# Mutating a nanobody against peptide methionine sulfoxide reductase MsrB

Target, MsrB: MGGEKVVKTEAEWRAQLTPEQYRVTREHGTERACTGAYWNTKDNGVYVCVCCDQPLFDSLSKFDSGTGWPSFAEPVADEHVSTRTDRSHFMVRTEILCSRCDAHLGHVFPDGPPPHGLRYCLNSVALKLVPRSEPGQKK

Starting nanobody, numbered sequentially along its chain: QVQLVESGGGLVQAGGSLRLSCAASGFAVSSVASYWYRQAPGKEREWVAAITSKTGITEYADSVKGRFTISRDNAKNTVYLQMNSLKPEDTAVYYCYVLLHDDYWGQGTQVTVSA

In silico complex, binder last:
């Protein structure tokens, strides 16, 4: 059990990531609404962490929230994301991170669709869409 | 210990039906999205169907849409693939697949559809 953590230095992450990917995933930034690659796409596949490729969300749970950010009703598995209380910007929100590399992904809100009522509101720049013809590590 | 065991494959005539089962152990099928893939001889493995872990929303490859149905029974910890109106081109080894900490594949079950 237990996932293998991916830990890198700031220099290693900066060498791997674009400046915007780094700002969002490593510095807890937020992309502007309606500017990310995935806020309105309907392409099929699994969204993986841009930093470490851990599968995070399936397009099947993606829905149009009207917010300008990609929104999902659930992760592919609960243990692939972790949560943390975020008290920034004079708000209390629940931050969502990649459980493998701690990349900041976005936040989860209780105003999502039934039956569970959750909306995972994420930054496109933190995600990479992998088509279904290319499943994860084939054993 | 995570394990997936497929069953229900066999030989069937075109137009027939089969129901595949994927019995899971070591995790709850309600905690992770589940998938069916298939691989015909000499071809790449291809996605067939998916079901989300919590909401139970389903999706299908175009080649099987309207004929196949993925479902699950959380009490039996089992994922199913109901295959109706089978065609010879559905002949393949069918695998269930989940993506937990690692990729987990079942051993596969052979489906052969005769003309």
């Amino acid at each position: 059990m237990g996932g293998e953590k991916v830990v890198k230095t700031e220099a290693e992450w900066r060498a791997q990531l674009t400046p915007e990917q780094y700002r969002v995933t490593r510095e807890h930034g937020t992309e502007r609404a309606c500017t990310g690659a995935y806020w309105n796409t309907k392409d099929n596949g699994v969204y993986v962490c841009v930093c470490c490729d851990q599968p995070l969300f399936d397009s099947l749970s993606k829905f149009d929230s009207g917010t300008g950010w990609p929104s999902f009703a659930e992760p592919v598995a609960d243990e692939h994301v972790s949560t943390r209380t975020d008290r920034s910007h004079f708000m209390v929100r629940t931050e969502i991170l990649c459980s493998r590399c701690d990349a900041h992904l976005g936040h989860v809100f209780p105003d999502g669709p039934p039956p569970h009522g959750l909306r995972y509101c994420l930054n496109s720049v933190a995600l990479k869409l992998v088509p279904r013809s290319e499943p994860g590590q084939k054993k | 210990q995570v394990q997936l065991v497929e069953s229900g494959g066999g030989l069937v005539q075109a137009g027939g039906s089969l129901r595949l089962s994927c019995a899971a152990s070591g995790f709850a099928v309600s905690s992770v999205a589940s998938y069916w893939y298939r691989q015909a001889p000499g071809k790449e493995r291809e996605w067939v169907a998916a079901i989300t872990s919590k909401t139970g929303i389903t999706e299908y490859a175009d080649s099987v849409k309207g004929r196949f149905t993925i479902s699950r029974d959380n009490a039996k910890n089992t994922v199913y693939l109901q295959m109706n109106s089978l065609k010879p081109e559905d002949t393949a080894v069918y695998y269930c697949y989940v993506l937990l900490h690692d990729d987990y594949w079942g051993q596969g079950t052979q489906v052969t559809v005769s003309a």

Every structure described here, and every gain, loss or tie in stability, was computed rather than measured.

## Round 1: Y97I

Y97I, in CDR3, was predicted to leave the stability of the complex essentially unchanged. The tyrosine had rested against target P135 and hydrogen-bonded to the backbone of target G136, whereas isoleucine made no lasting contact. Why that loss cost nothing was not evident from the contacts. The starting nanobody remained the incumbent.

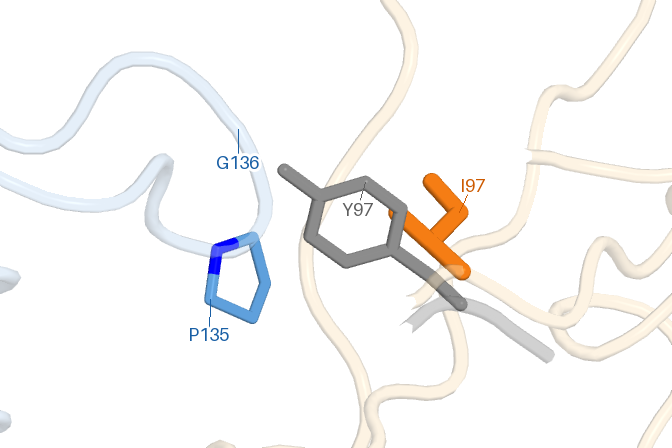
Y97I near target P135 and G136, with the old side chain in gray, the new one in orange and target residues in blue. Dashes in these pictures mark polar contacts in a single prediction; the text follows the consensus of the predictions, so the two can differ.

## Round 2: T52N

The CDR2 mutation T52N was predicted to destabilize the complex and was dropped. Threonine had leaned against target L60, and the asparagine variant could not be placed reliably on the target. Asparagine lacks threonine's methyl group and may have made a poorer neighbor for leucine.

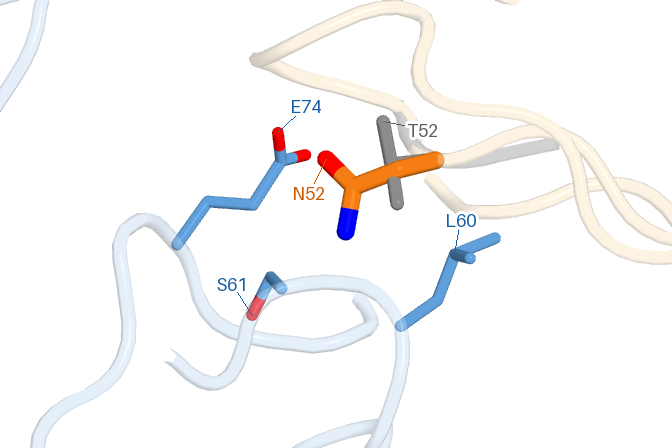
T52N, laid onto the earlier design's pose, with target L60, S61 and E74.

## Round 3: T52R

With T52R, predicted stability was about the same, and the incumbent stayed. Arginine gave up target L60 for a salt bridge with target E74, and the nanobody shifted. Binder Y35 now met L60, and binder R45 paired with target E134, but binder Y37 and W47 lost their packing against target P135 and R132, respectively. The gains and losses apparently offset one another.

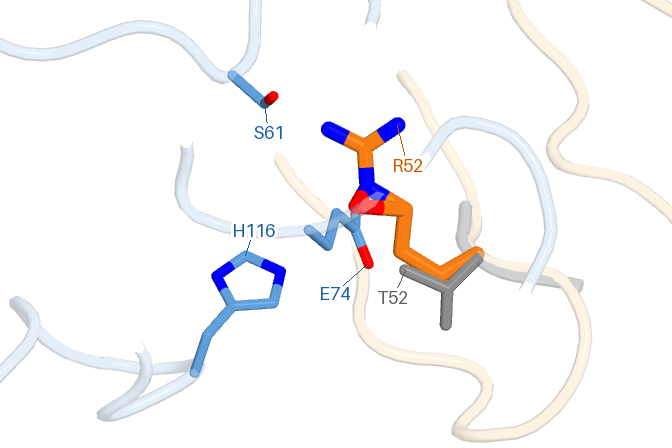
T52R with target S61, E74 and H116, the old binder laid onto the new pose.

## Round 4: Y35K

Y35K, in CDR1, was predicted to destabilize the complex and was rejected. The tyrosine had hydrogen-bonded to target D58, and the variant had no dependable binding geometry. Although lysine can pair with aspartate, its flexible chain was probably a poor substitute for a rigid ring holding a hydroxyl in position.

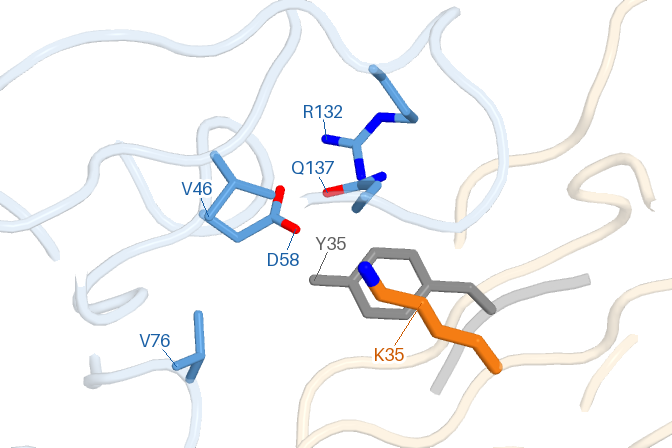
Y35K with target V46, D58, V76, R132 and Q137.

## Round 5: T55Y

T55Y, in CDR2, was predicted to stabilize the complex, and the variant became the incumbent. Threonine had touched target P115 and hydrogen-bonded to target E74 through both side chain and backbone. Tyrosine kept the backbone bond, spread across target A73, E74, P114, P115 and H116, and hydrogen-bonded to the backbone of target P113. Aromatic rings sit well against proline, so broader packing combined with a polar anchor plausibly explained the gain.

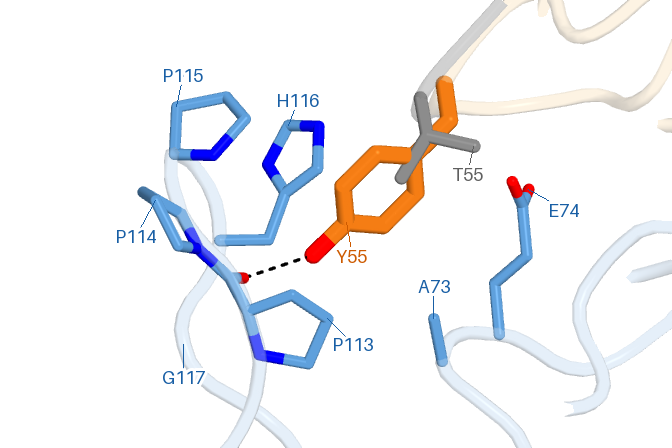
T55Y with target A73, E74 and the segment from P113 to G117.

## Round 6: A50S/D102G

Together, A50S and D102G were predicted to destabilize the complex severely, and neither was kept. Binder A50, in CDR2, had only grazed target L60 and R132, while binder D102, in CDR3, had no persistent partner. The variant could not be positioned with confidence. An added hydroxyl or a looser loop might have been responsible, but the old contacts did not explain so large a loss.

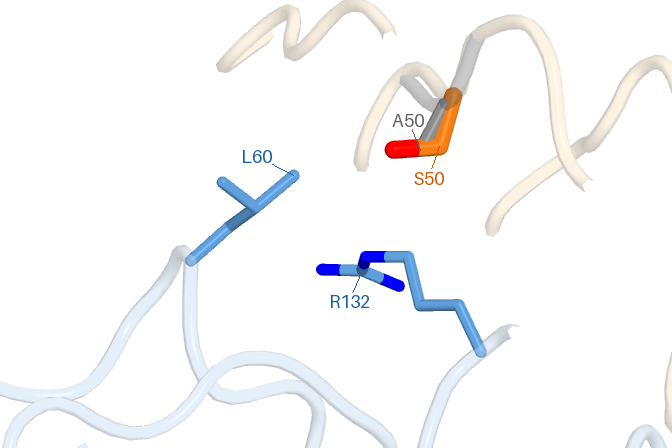
A50S, laid onto the earlier design's pose, with target L60 and R132.

## Round 7: E59S

E59S, in CDR2, was predicted to destabilize the complex, so the incumbent stood. Glutamate had hydrogen-bonded to target N44 while lying against target L60. No reliable arrangement emerged for the variant, perhaps because serine was too short to serve either partner.

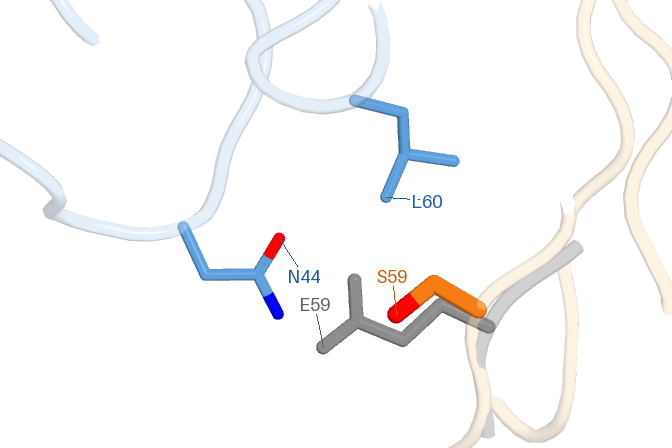
E59S with target N44 and L60.

## Round 8: D103Y

The CDR3 mutation D103Y was predicted to stabilize the complex greatly and was carried forward. Aspartate had touched target G136 and hydrogen-bonded to the backbone of target Q137. Tyrosine lost that bond but lay against target P55, G136 and Q137, and binder W105 gained a hydrogen bond to the G136 backbone. The ring probably helped by bridging P55 and the target's C-terminal tail, a surface better covered by a broad side chain than by a short, charged one.

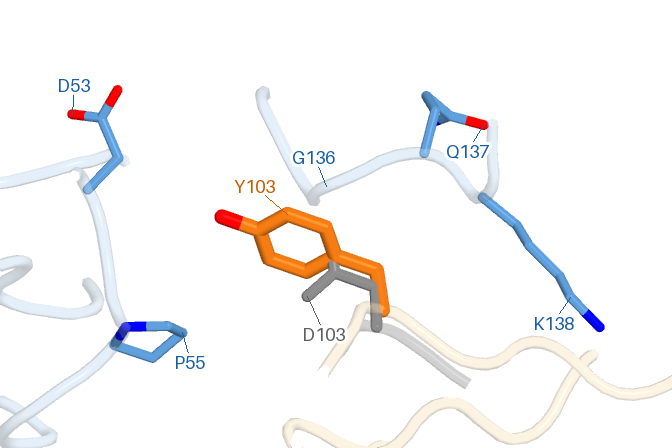
D103Y with target D53, P55, G136, Q137 and K138.

## Round 9: L99M/H101S

L99M/H101S, both in CDR3, was predicted to stabilize the complex, giving a new incumbent. Methionine preserved leucine's contacts with target V46 and P55, reached target V76 and formed a backbone hydrogen bond with target H80. Histidine had rested on target G2 and G3, which serine merely brushed. Packing against V76 also passed from binder A33 to binder V32. Methionine's longer, flexible chain may have fitted the hydrophobic patch better, although the contributions of the two mutations could not be separated.

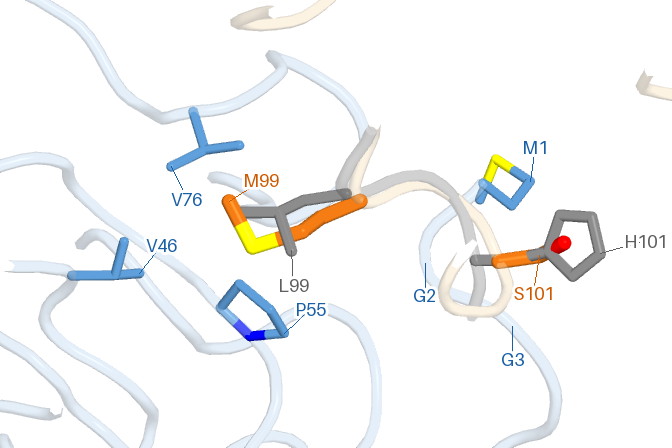
L99M/H101S with target M1, G2, G3, V46, P55 and V76.

## Round 10: Y97F

Y97F was predicted to destabilize the complex and was discarded. Without the hydroxyl, the hydrogen bond to target G136 disappeared and the ring only skimmed target P135 and G136. Binder Y104 also lost its contact with target K138. Yet isoleucine had shed the same hydrogen bond without penalty in an earlier background, so that bond alone was not a sufficient explanation.

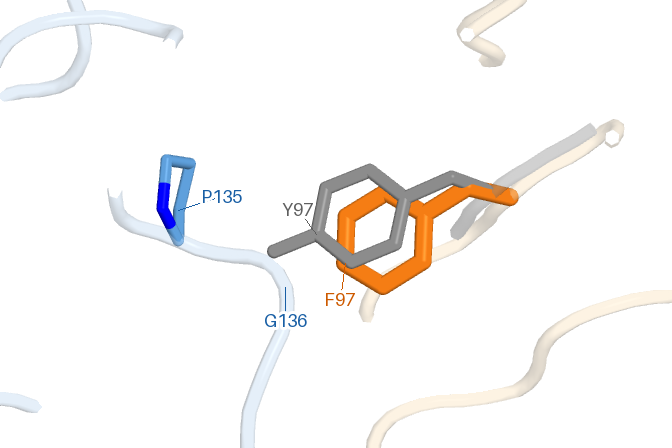
Y97F with target P135 and G136.

## Round 11: G56S

G56S, in CDR2, had no appreciable predicted effect on stability and was not adopted. Serine, like glycine, made only glancing contact with target E74. Binder S53 gained a hydrogen bond to E74 and binder I57 reached target S61, while binder V32 lost its packing against target V76. Position 56 appeared to lie at the margin of the interface.

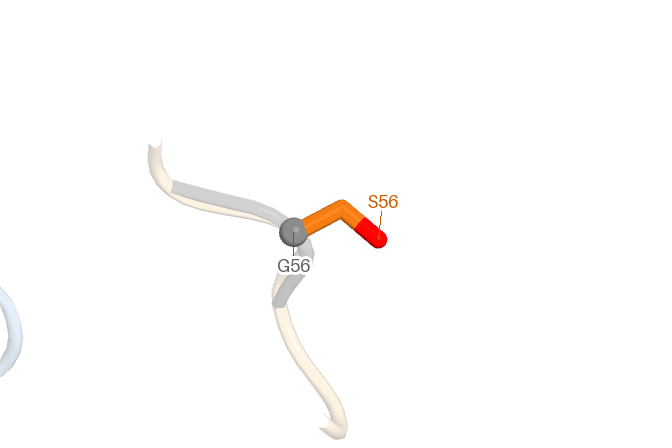
G56S, with no target residue close enough to be drawn.

## Round 12: I57K

I57K, also in CDR2, was predicted to be neutral, leaving the incumbent in place. Lysine lay against target L60 as isoleucine had, presumably using the hydrocarbon portion of its side chain. A salt bridge formed between binder E59 and target R132 but brought no net advantage.

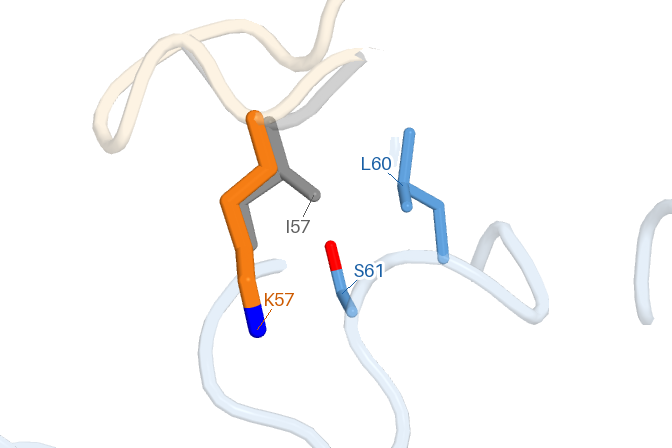
I57K with target L60 and S61.

## Round 13: G56R

Predicted stability hardly moved with G56R, and glycine was retained. Arginine made no more than marginal contact with target E74, and binder V32 again lost its packing against target V76. An opposite charge nearby evidently offered little when no salt bridge formed.

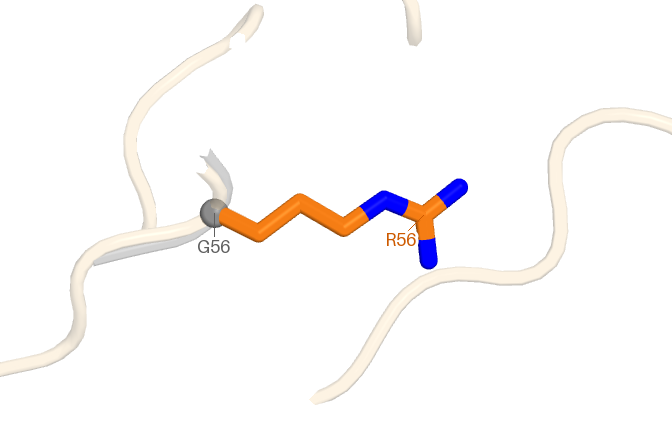
G56R, with no target residue near enough to be shown.

## Round 14: V32H/Y55R

V32H/Y55R was predicted to destabilize the complex and was set aside. In CDR1, histidine kept valine's contact with target A77 but exchanged target V76 for a hydrogen bond with target E79. Arginine at binder position 55 still met target A73, E74 and H116, but lost target P113, P114 and P115, including the hydrogen bond to P113. New bonds from binder S53 to target E74 and P75 did not compensate. Uncovering the prolines was a likely cost, though either mutation could have contributed.

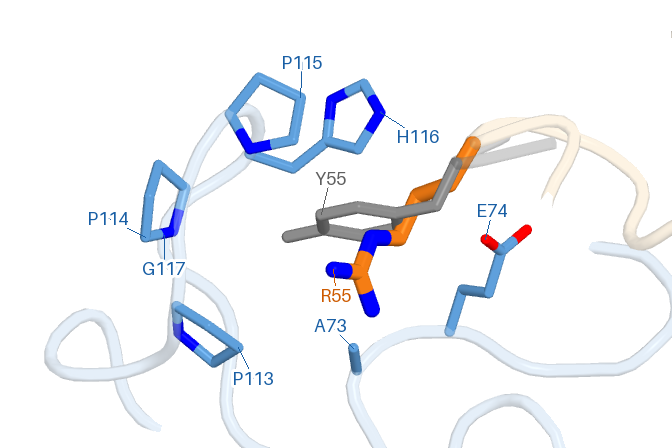
Y55R with target A73, E74 and the segment from P113 to G117.

## Round 15: Y55T/Y103D

The double reversion Y55T/Y103D was predicted to destabilize the complex, and both tyrosines stayed. Threonine regained its side-chain hydrogen bond to target E74 but touched only P115 of the target's proline loop. Aspartate hydrogen-bonded to the backbone of target G136 and Q137 but no longer reached target P55. Further hydrogen bonds appeared elsewhere, including one between binder E59 and target N44. As in rounds 5 and 8, aromatic coverage seemed more valuable than the bonds made by these small polar residues.

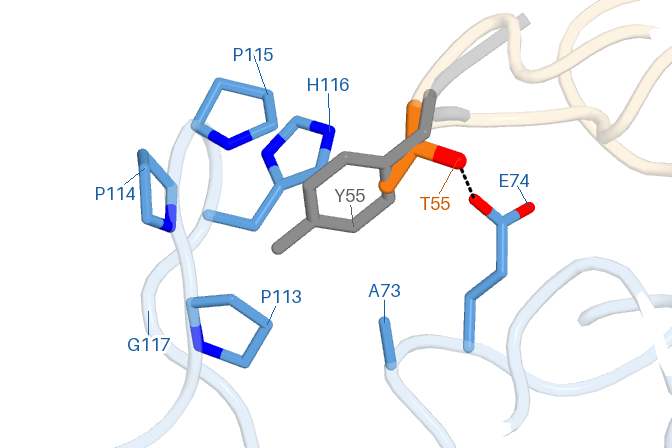
Y55T with target A73, E74, P113, P114, P115, H116 and G117.

## Round 16: S101F/Y103D

S101F/Y103D was predicted to destabilize the complex and did not replace the incumbent. Where serine had made only faint contact, phenylalanine settled against target G2, G3, Q54, E79 and H80. Aspartate, however, held only target G136, and binder Y104 and W105 lost their respective links to target K138 and G136. Given round 8, removing binder Y103 probably accounted for the loss, and the value of phenylalanine alone remained unknown.

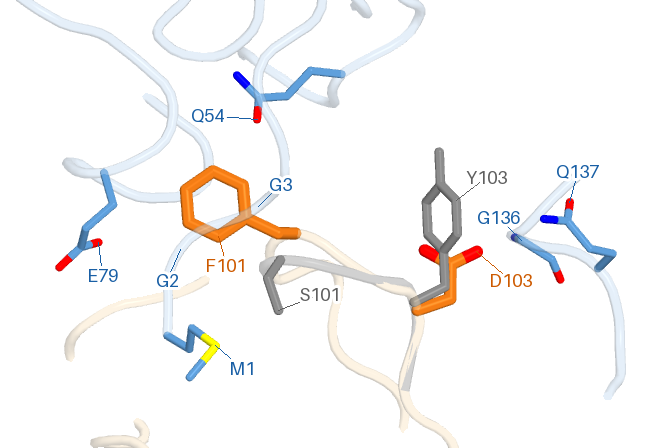
S101F/Y103D with target M1, G2, G3, Q54, E79, G136 and Q137.

## Round 17: S31Y/Y55W

The pair S31Y/Y55W was predicted to destabilize the complex, and neither was retained. In CDR1, tyrosine stayed at the fringe of target V76, A77 and D78, much as serine had. Tryptophan covered the same target residues as binder Y55 but lacked its hydrogen bond to the backbone of target P113, and binder V32 lost its packing against V76. The result hinted that the hydroxyl at position 55 mattered, although S31Y could also have been the cause.

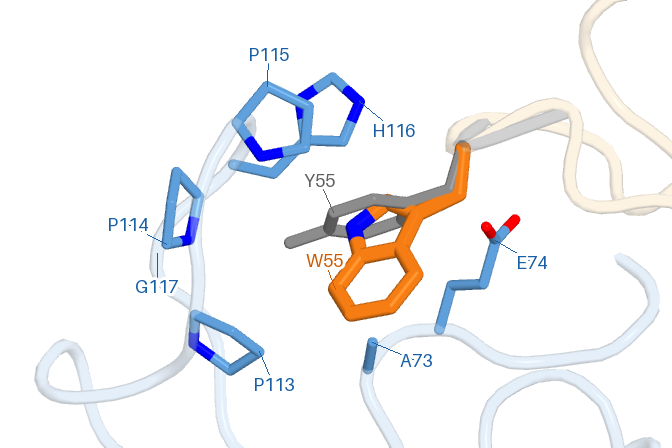
Y55W with target A73, E74 and the segment from P113 to G117.

## Round 18: Y35H

Y35H was predicted to destabilize the complex sharply and was rejected. The shorter histidine lost the hydrogen bond to target D58, making only faint contact with it and with target R132. Binder V32 and M99 both lost their packing against target V76. Together with Y35K, this suggested that both the reach and the rigidity of tyrosine were needed.

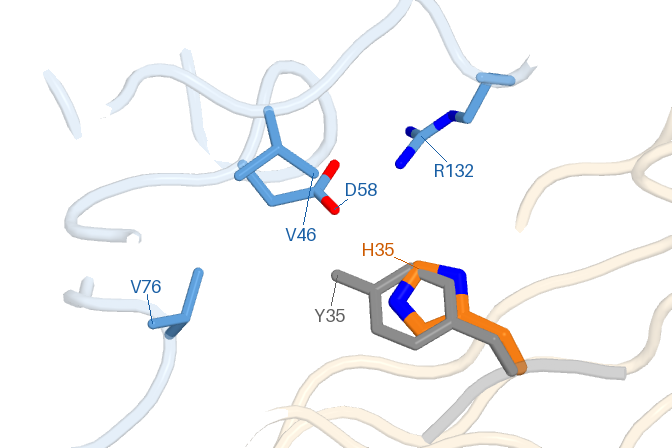
Y35H with target V46, D58, V76 and R132.

## The final incumbent

The best design overall was the incumbent from round 9, carrying T55Y/L99M/H101S/D103Y. It was predicted to form a far more stable complex than the starting nanobody, and its interface was modelled with confidence.

Final nanobody: QVQLVESGGGLVQAGGSLRLSCAASGFAVSSVASYWYRQAPGKEREWVAAITSKYGITEYADSVKGRFTISRDNAKNTVYLQMNSLKPEDTAVYYCYVMLSDYYWGQGTQVTVSA

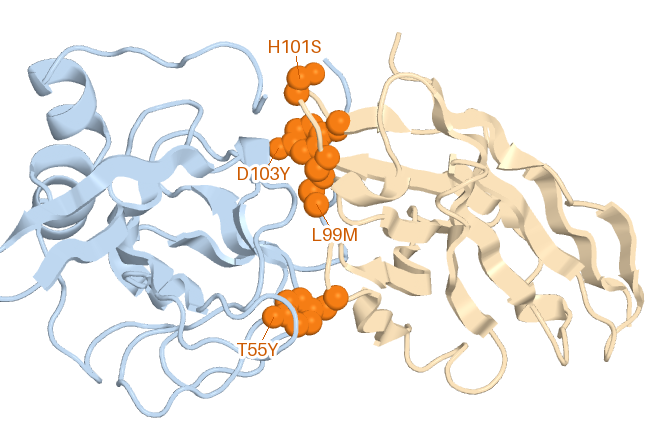
The final complex, with the target in pale blue, the binder in pale orange and side chains that differ from the start as orange spheres.

## What MsrB wants from a binder

The predictions favored tyrosine at three binder positions: 103, bridging target P55 and G136–Q137; 55, covering target P113–H116 and bonding to the P113 backbone; and 35, reaching target D58. They also favored methionine at binder position 99, against target V46, P55 and V76, though only as tested alongside serine at 101.

Around these anchors, the favored design kept binder T52 and E59 against target L60, CDR2 backbone hydrogen bonds to target E74, and binder Y37, W47, Y97 and W105 along the target's tail from R132 to G136. Binder position 56 tolerated serine or arginine, and 57 tolerated lysine, without predicted benefit.

The predictions argued against lysine or histidine at binder position 35, asparagine at 52, serine at 59, phenylalanine at 97 and the A50S/D102G pair. Above all, they disfavored trading the tyrosines that cover the target's prolines for small polar residues, even when new hydrogen bonds formed in return.